# Substitutions in a nanobody against a MoaD/ThiS family protein

The target, a MoaD/ThiS family protein from Betaproteobacteria: MSVVHINLPVPLRKLAKGATSIECQANTVLDALLKLDEIDASISARLLEDDRSALKRYINVYVDGKHISKTGGLQTTLANSSKLEIVTAFAGG

The starting nanobody: QVQLQESGGGLVQAGGSLRLSCAASGSSESFNLMGWYRQAPGKQRELVAVIGLTTPYYADSVKGRFTISRDNAKNTVYLQMDSLRPEDTAVYYCNAKLIGDTSKEYWGQGTQVTVSS

A model of the two together, with the target as the first chain:
């Protein structure tokens, strides 16, 4: 199980009590995004479609600076100390 | 060709427990997301729980009562259903998804769960 760092977009920070980043244990991007519900149960619903099989259209995710569309999408595997960045189209909002 | 085989459904009194199992066969690929949906008579099918490699997600109506898990070596997903209520009565369907370049989705035939009051 890899320990990863998730940098939250501004709209999610209030749900995380102001935190700008979160550490979690996860081996894939999908598992990492689902783990954010441990902070607030509504988080994964804002990032993923209802069946949790795809990102919502306005959500982009990067791992170590690389967009996950280049590394396997939600199946992108995570190394220890990987940095995930979640970016929204309404950035700052 | 992938086949999903559900088991573990049945009749149980309210407050009781059941454990559903779903074994996938015929796949050379690892499923990224496995889980359970249910459909009660006259209602739309709804998500109950899904699990990535390790991390579950639950519908609000079942949180704290149901536990999803998977055994990747057996390509099998489980749903432990505790504190069952009559409103949990439904046909429960196993679902497995390959997420990637070509997304694929598979469904089981369903298993009936009936919770009597």
């Amino acid at each position: 199980m890899s320990v990863v760092h998730i940098n939250l977009p501004v709209p999610l920070r209030k749900l995380a009590k102001g935190a700008t980043s979160i550490e979690c244990q996860a081996n894939t991007v999908l598992d990492a995004l689902l783990k954010l519900d441990e902070i607030d149960a509504s988080i994964s619903a804002r990032l993923l479609e209802d069946d949790r099989s795809a990102l919502k259209r306005y959500i982009n995710v990067y791992v170590d600076g690389k967009h996950i569309s280049k590394t396997g999408g939600l199946q992108t595997t995570l190394a220890n100390s990987s940095k995930l960045e979640i970016v929204t189209a309404f950035a700052g909002g | 060709q992938v086949q999903l085989q559900e088991s573990g459904g049945g009749l149980v009194q309210a407050g009781g427990s059941l454990r559903l199992s779903c074994a996938a066969s015929g796949s050379s690929e690892s499923f990224n997301l496995m889980g359970w949906y249910r459909q009660a008579p006259g209602k739309q099918r709804e998500l109950v729980a899904v699990i990535g490699l390790t991390t579950p997600y639950y519908a609000d109506s079942v949180k704290g009562r149901f536990t999803i898990s998977r055994d990747n070596a057996k390509n099998t997903v489980y749903l432990q259903m505790d504190s069952l209520r009559p409103e949990d009565t439904a046909v429960y369907y196993c679902n497995a998804k390959l997420i990637g370049d070509t997304s694929k989705e598979y469904w089981g035939q369903g298993t009936q769960v009936t919770v009597s009051s």

The site centered on the target's helical residues Asp31, Leu34 and Lys35, with loop residues Met1, Thr28, Asp51, Arg52, Ser53 and Gln75 nearby. The binder's CDR2 lay against the helix and reached Arg52, while CDR1 and CDR3 met Ser53 and Gln75. Numbering is sequential along each chain, with no antibody scheme applied.

None of these binders was made or assayed, so every structure and binding effect is a prediction. Each candidate was compared with the baseline, the best design up to that point.

## 1. K97E

K97E was predicted to impair binding severely. In CDR3, Lys97 had rested against the target's Ser53, and with glutamate no reliable complex emerged. Reversing the charge near the target's Asp51 may have introduced repulsion.

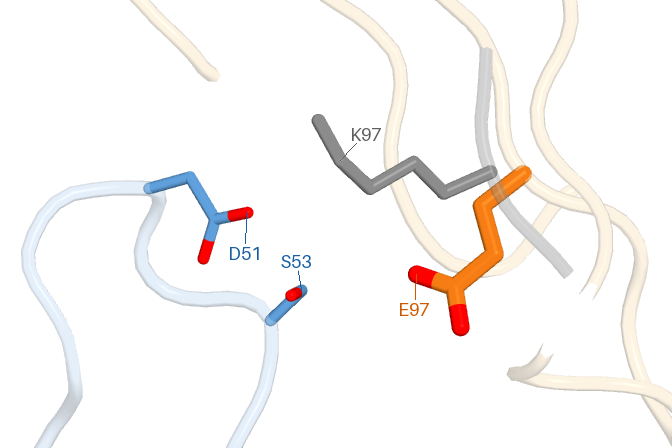
K97E with target Asp51 and Ser53, showing the old side chain in gray, the new one in orange and target residues in blue. The close-ups each come from a single predicted structure, whose polar contacts are dashed; the text follows the consensus of the predictions, so the two can differ.

## 2. G52S

With G52S, predicted binding went down sharply. Gly52 in CDR2 had only grazed the target's Leu30, Asp31 and Leu34. Serine packed against Leu30 and hydrogen-bonded to Asp31, but binder residues 53 and 54 lost their backbone bonds to Asp31, and Thr54 left the target's Met1. Even a small side chain apparently disturbed the loop's seating.

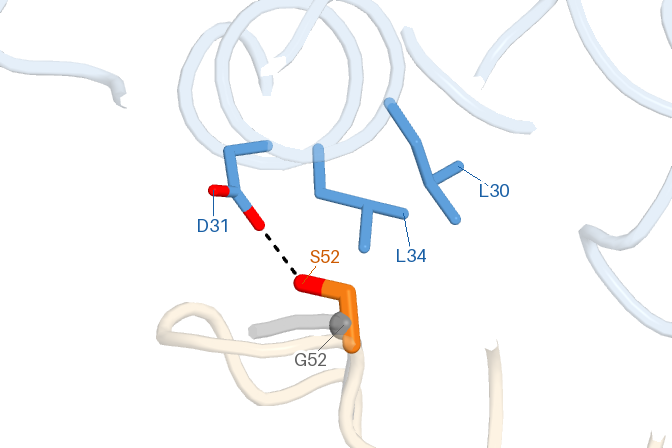
G52S with target Leu30, Asp31 and Leu34.

## 3. I99S

After I99S, the binder showed a loss in predicted affinity. Ile99 in CDR3 had packed against the target's Ser53 and made a backbone hydrogen bond to Gln75. Serine only brushed Gln75, and the binder's Asn32 also lost its bond to that residue, suggesting that nonpolar bulk supported this edge of the interface.

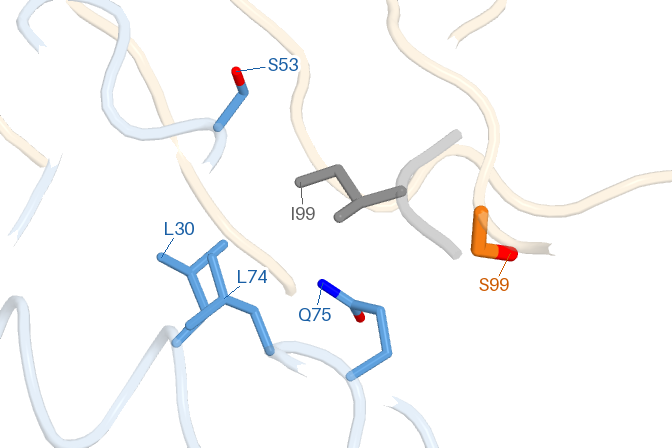
I99S with target Leu30, Ser53, Leu74 and Gln75.

## 4. L53K

Where L53K was made, computed affinity fell steeply. Leu53 in CDR2 had lain against the target's Thr28, its backbone bonded to Asp31. Lysine might have seemed a natural partner for that aspartate, yet it gave no dependable binding mode, and the contacts did not reveal why.

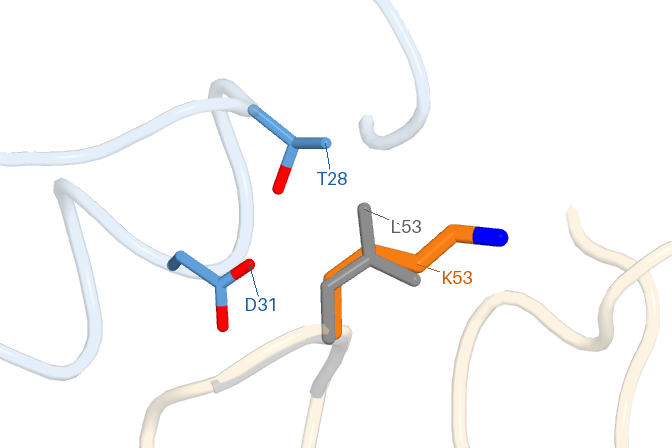
L53K with target Thr28 and Asp31.

## 5. I99L

For I99L, predicted binding went up. Leucine kept the packing against the target's Ser53, although the backbone bond to Gln75 disappeared. Its different branching may have fitted better, but the contacts alone did not account for the gain. This candidate became the baseline.

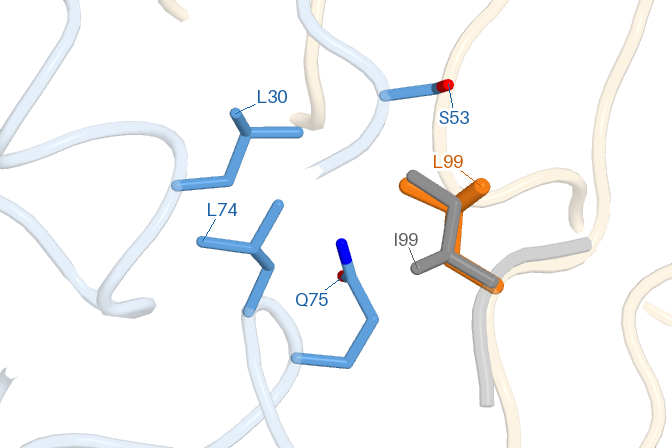
I99L with target Leu30, Ser53, Leu74 and Gln75.

## 6. T55G and L99I

The variant combining T55G and L99I was a large predicted loss against the baseline. Thr55 in CDR2 had hydrogen-bonded to the target's Asp31 through both backbone and side chain, while packing against Asp31, Leu34 and Lys35. Leu99 had contacted Ser53. No credible complex remained. Since Ile99 had supported an interface before, losing the threonine was the likelier cause, though it was not tested alone.

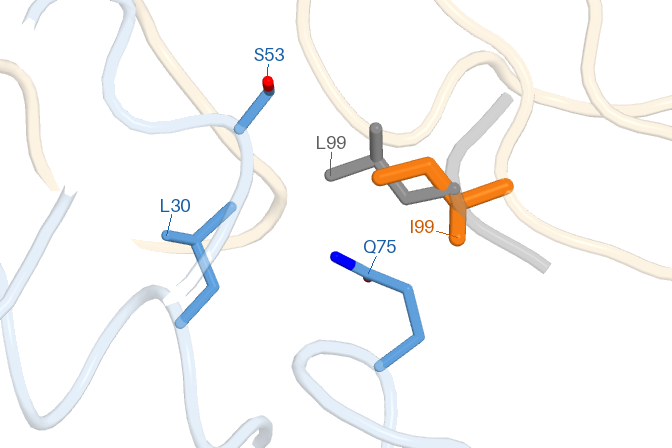
L99I, one of the paired substitutions, with target Leu30, Ser53 and Gln75.

## 7. L53E

L53E was predicted to improve binding. Glutamate gave up leucine's contact with the target's Thr28, instead packing against Asn27 and hydrogen-bonding to it, and the backbone bond to Asp31 survived. The new polar contact may have offset the nearness of Asp31's negative charge. Glu53 joined Leu99 in the baseline.

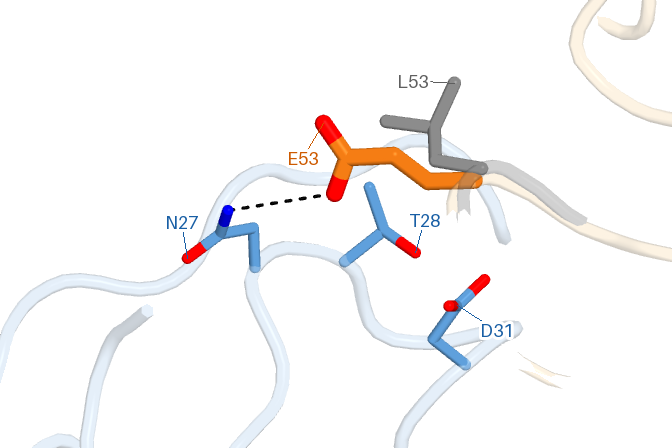
L53E with target Asn27, Thr28 and Asp31.

## 8. Y57W and K97R

With Y57W and K97R together, predicted binding dropped heavily. Tyr57 in CDR2 had both packed against and hydrogen-bonded to the target's Arg52, and Lys97 had touched Ser53. The candidate could not be placed reliably. Tryptophan lacks tyrosine's hydroxyl and arginine has a broader tip than lysine, so either could have been responsible.

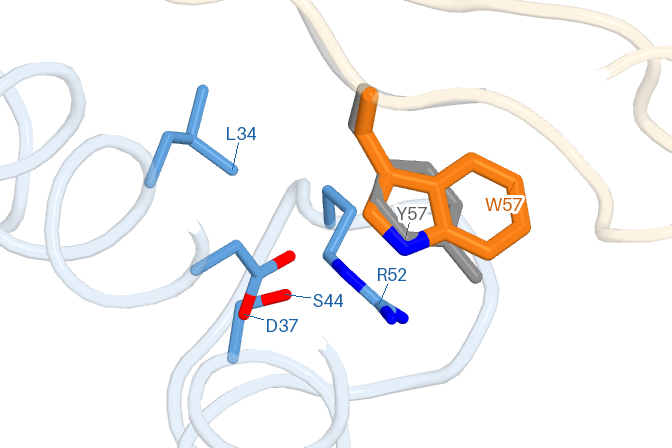
Y57W, one of the paired substitutions, with target Leu34, Asp37, Ser44 and Arg52.

## 9. S30I and T54N

After S30I and T54N, the binder showed a gain in predicted affinity. Position 30 in CDR1 made no persistent target contact with either residue. In CDR2, Asn54 kept threonine's packing against the target's Met1 and its backbone bond to Asp31, but lacked the side-chain bond to Asp31. The binder's Glu53 also lost its bond to Asn27. These changes did not explain the gain, and neither substitution could be credited separately. Both were carried forward.

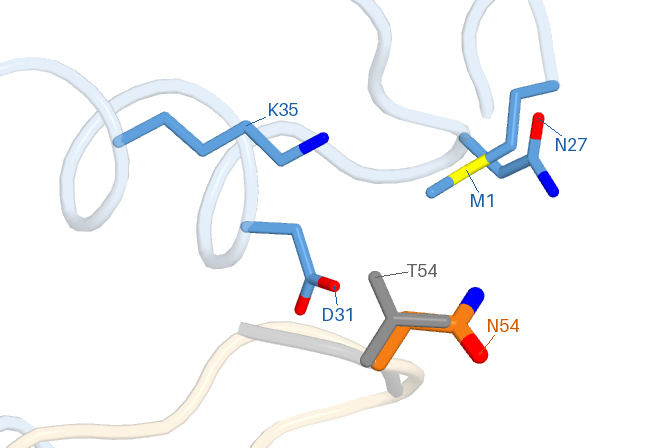
T54N, one of the paired substitutions, with target Met1, Asn27, Asp31 and Lys35.

## 10. E105S

Where E105S was made, computed affinity was roughly preserved. Glu105 in CDR3 had been close to the target's Asp51 in the starting design, but by now had no lasting contact, and serine made none either. There was presumably little repulsion to relieve, and the baseline kept its glutamate.

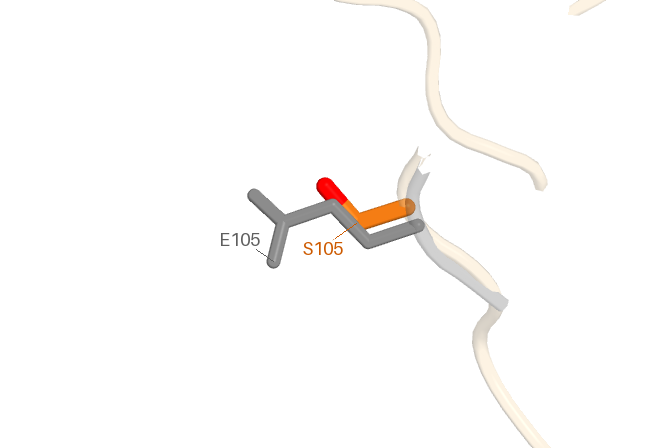
E105S, with no target residue close enough to draw.

## 11. D101P

For D101P, predicted binding stayed about level. Neither aspartate nor proline at this CDR3 position engaged the target consistently. The loop seemed to tolerate proline's restricted backbone without benefiting from it, and Asp101 was retained.

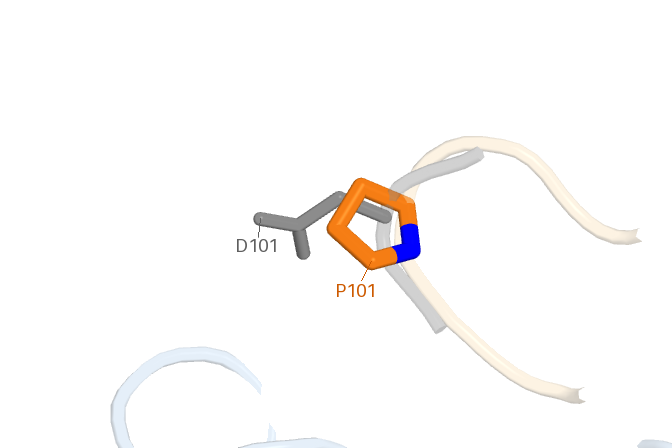
D101P, with no target residue close enough to draw.

## 12. G52Y and L99Y

The variant carrying G52Y and L99Y was a severe predicted loss. Gly52 had lightly touched the target's Leu30 and Asp31, while Leu99 now packed against both Ser53 and Gln75. With the tyrosines, no convincing complex formed. Crowding at position 52 was plausible given the serine result, but the pairing left the effect of Tyr99 unknown.

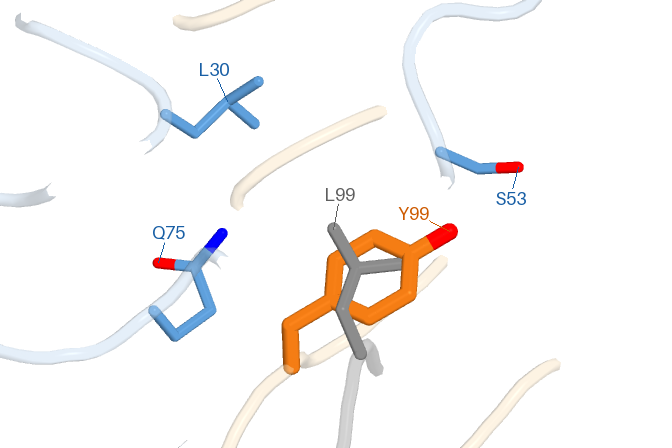
L99Y, one of the paired substitutions, with target Leu30, Ser53 and Gln75.

## 13. E53L

E53L was predicted to weaken binding. Leucine regained its packing against the target's Thr28 and kept the backbone bond to Asp31, which had been glutamate's only remaining contact. Glutamate was thus preferred even without its bond to Asn27. Together with the lysine result, this suggested a broader preference for negative charge here, although no specific contact explained it.

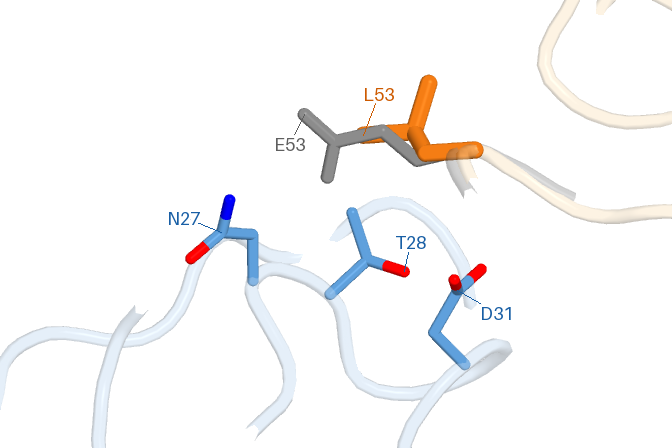
E53L with target Asn27, Thr28 and Asp31.

## 14. N54E

With N54E, predicted binding went down sharply. Asn54 had packed against the target's Met1 and bonded to Asp31 through its backbone. Glutamate held no stable contact, and the binder shifted on the target. A longer, acidic side chain may have been hard to accommodate beside Asp31.

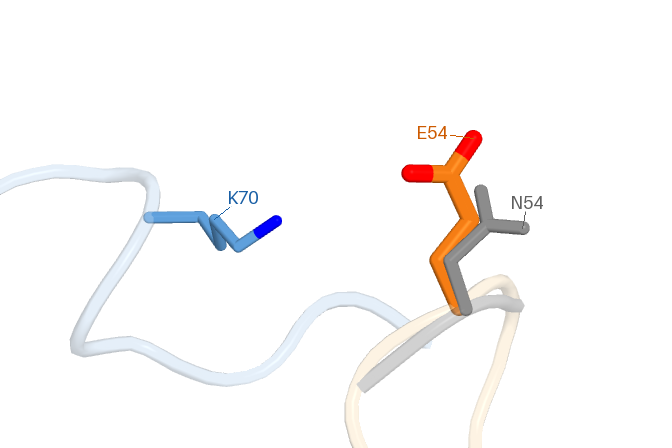
N54E with target Lys70.

## 15. N54Y

After N54Y, the binder showed a large loss in predicted affinity. No trustworthy binding mode replaced the one in which Asn54 met the target's Met1 and Asp31. Because tyrosine is uncharged, size offered an explanation common to it and glutamate, with only the compact threonine and asparagine seeming to fit.

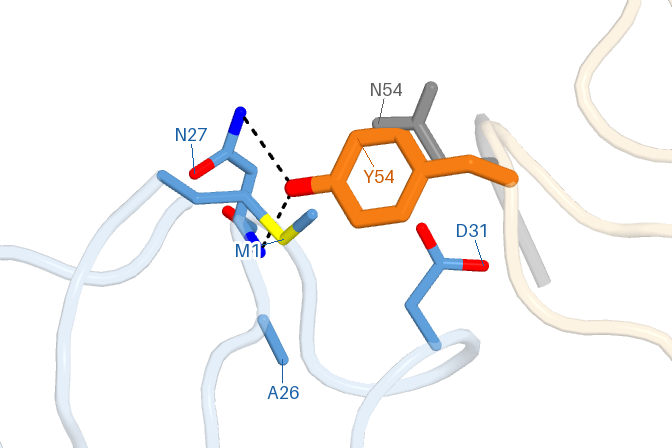
N54Y with target Met1, Ala26, Asn27 and Asp31.

## 16. G52N

Where G52N was made, computed affinity fell steeply. Glycine had sat just against the target's Leu30 and Asp31, and asparagine left no well-defined complex. As with serine and tyrosine, the loop probably lacked room for a side chain, or needed a backbone conformation that favors glycine.

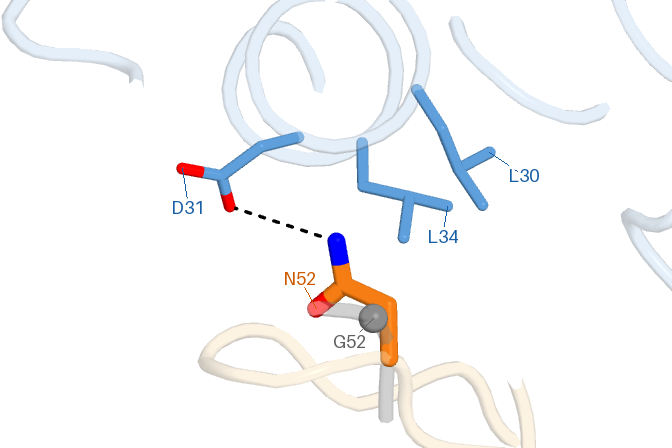
G52N with target Leu30, Asp31 and Leu34.

## The final design

The best design was candidate 9, carrying S30I, L53E, T54N and I99L: QVQLQESGGGLVQAGGSLRLSCAASGSSEIFNLMGWYRQAPGKQRELVAVIGENTPYYADSVKGRFTISRDNAKNTVYLQMDSLRPEDTAVYYCNAKLLGDTSKEYWGQGTQVTVSS

It was predicted to bind much better than the starting nanobody, and its interface was modelled with confidence.

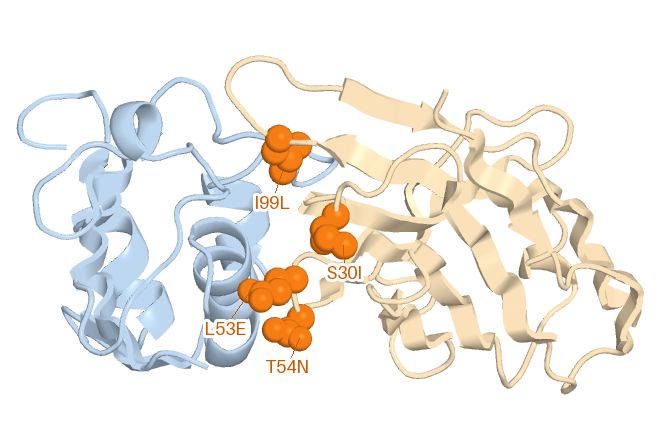
The final complex, with the target in pale blue, the binder in pale orange and the side chains that differ from the start as orange spheres.

## What the target wants from a binder

The predictions favored a CDR2 seated closely on the target's Asp31, with backbone hydrogen bonds from binder positions 53, 54 and 55. That arrangement did best with glycine at 52, glutamate at 53 and a compact polar residue at 54 against the target's Met1. Thr55 added a side-chain bond to Asp31 and packing against Leu34 and Lys35.

Elsewhere, they favored leucine at 99 against the target's Ser53 and Gln75, lysine at 97 beside Ser53, and keeping Tyr57 on Arg52, although Tyr57, like Thr55, was only changed in a pair. The binder's Asn32, Leu33, Leu47 and Val50 met Gln75, Ser53, Asp51 and Arg52 respectively, but were never varied. Positions 101 and 105 seemed to matter little.

The models argued against adding a side chain at 52, lysine at 53, long or bulky residues at 54, glutamate at 97 and serine at 99. They also favored preserving CDR2's backbone bonds over gaining a side-chain contact at their expense.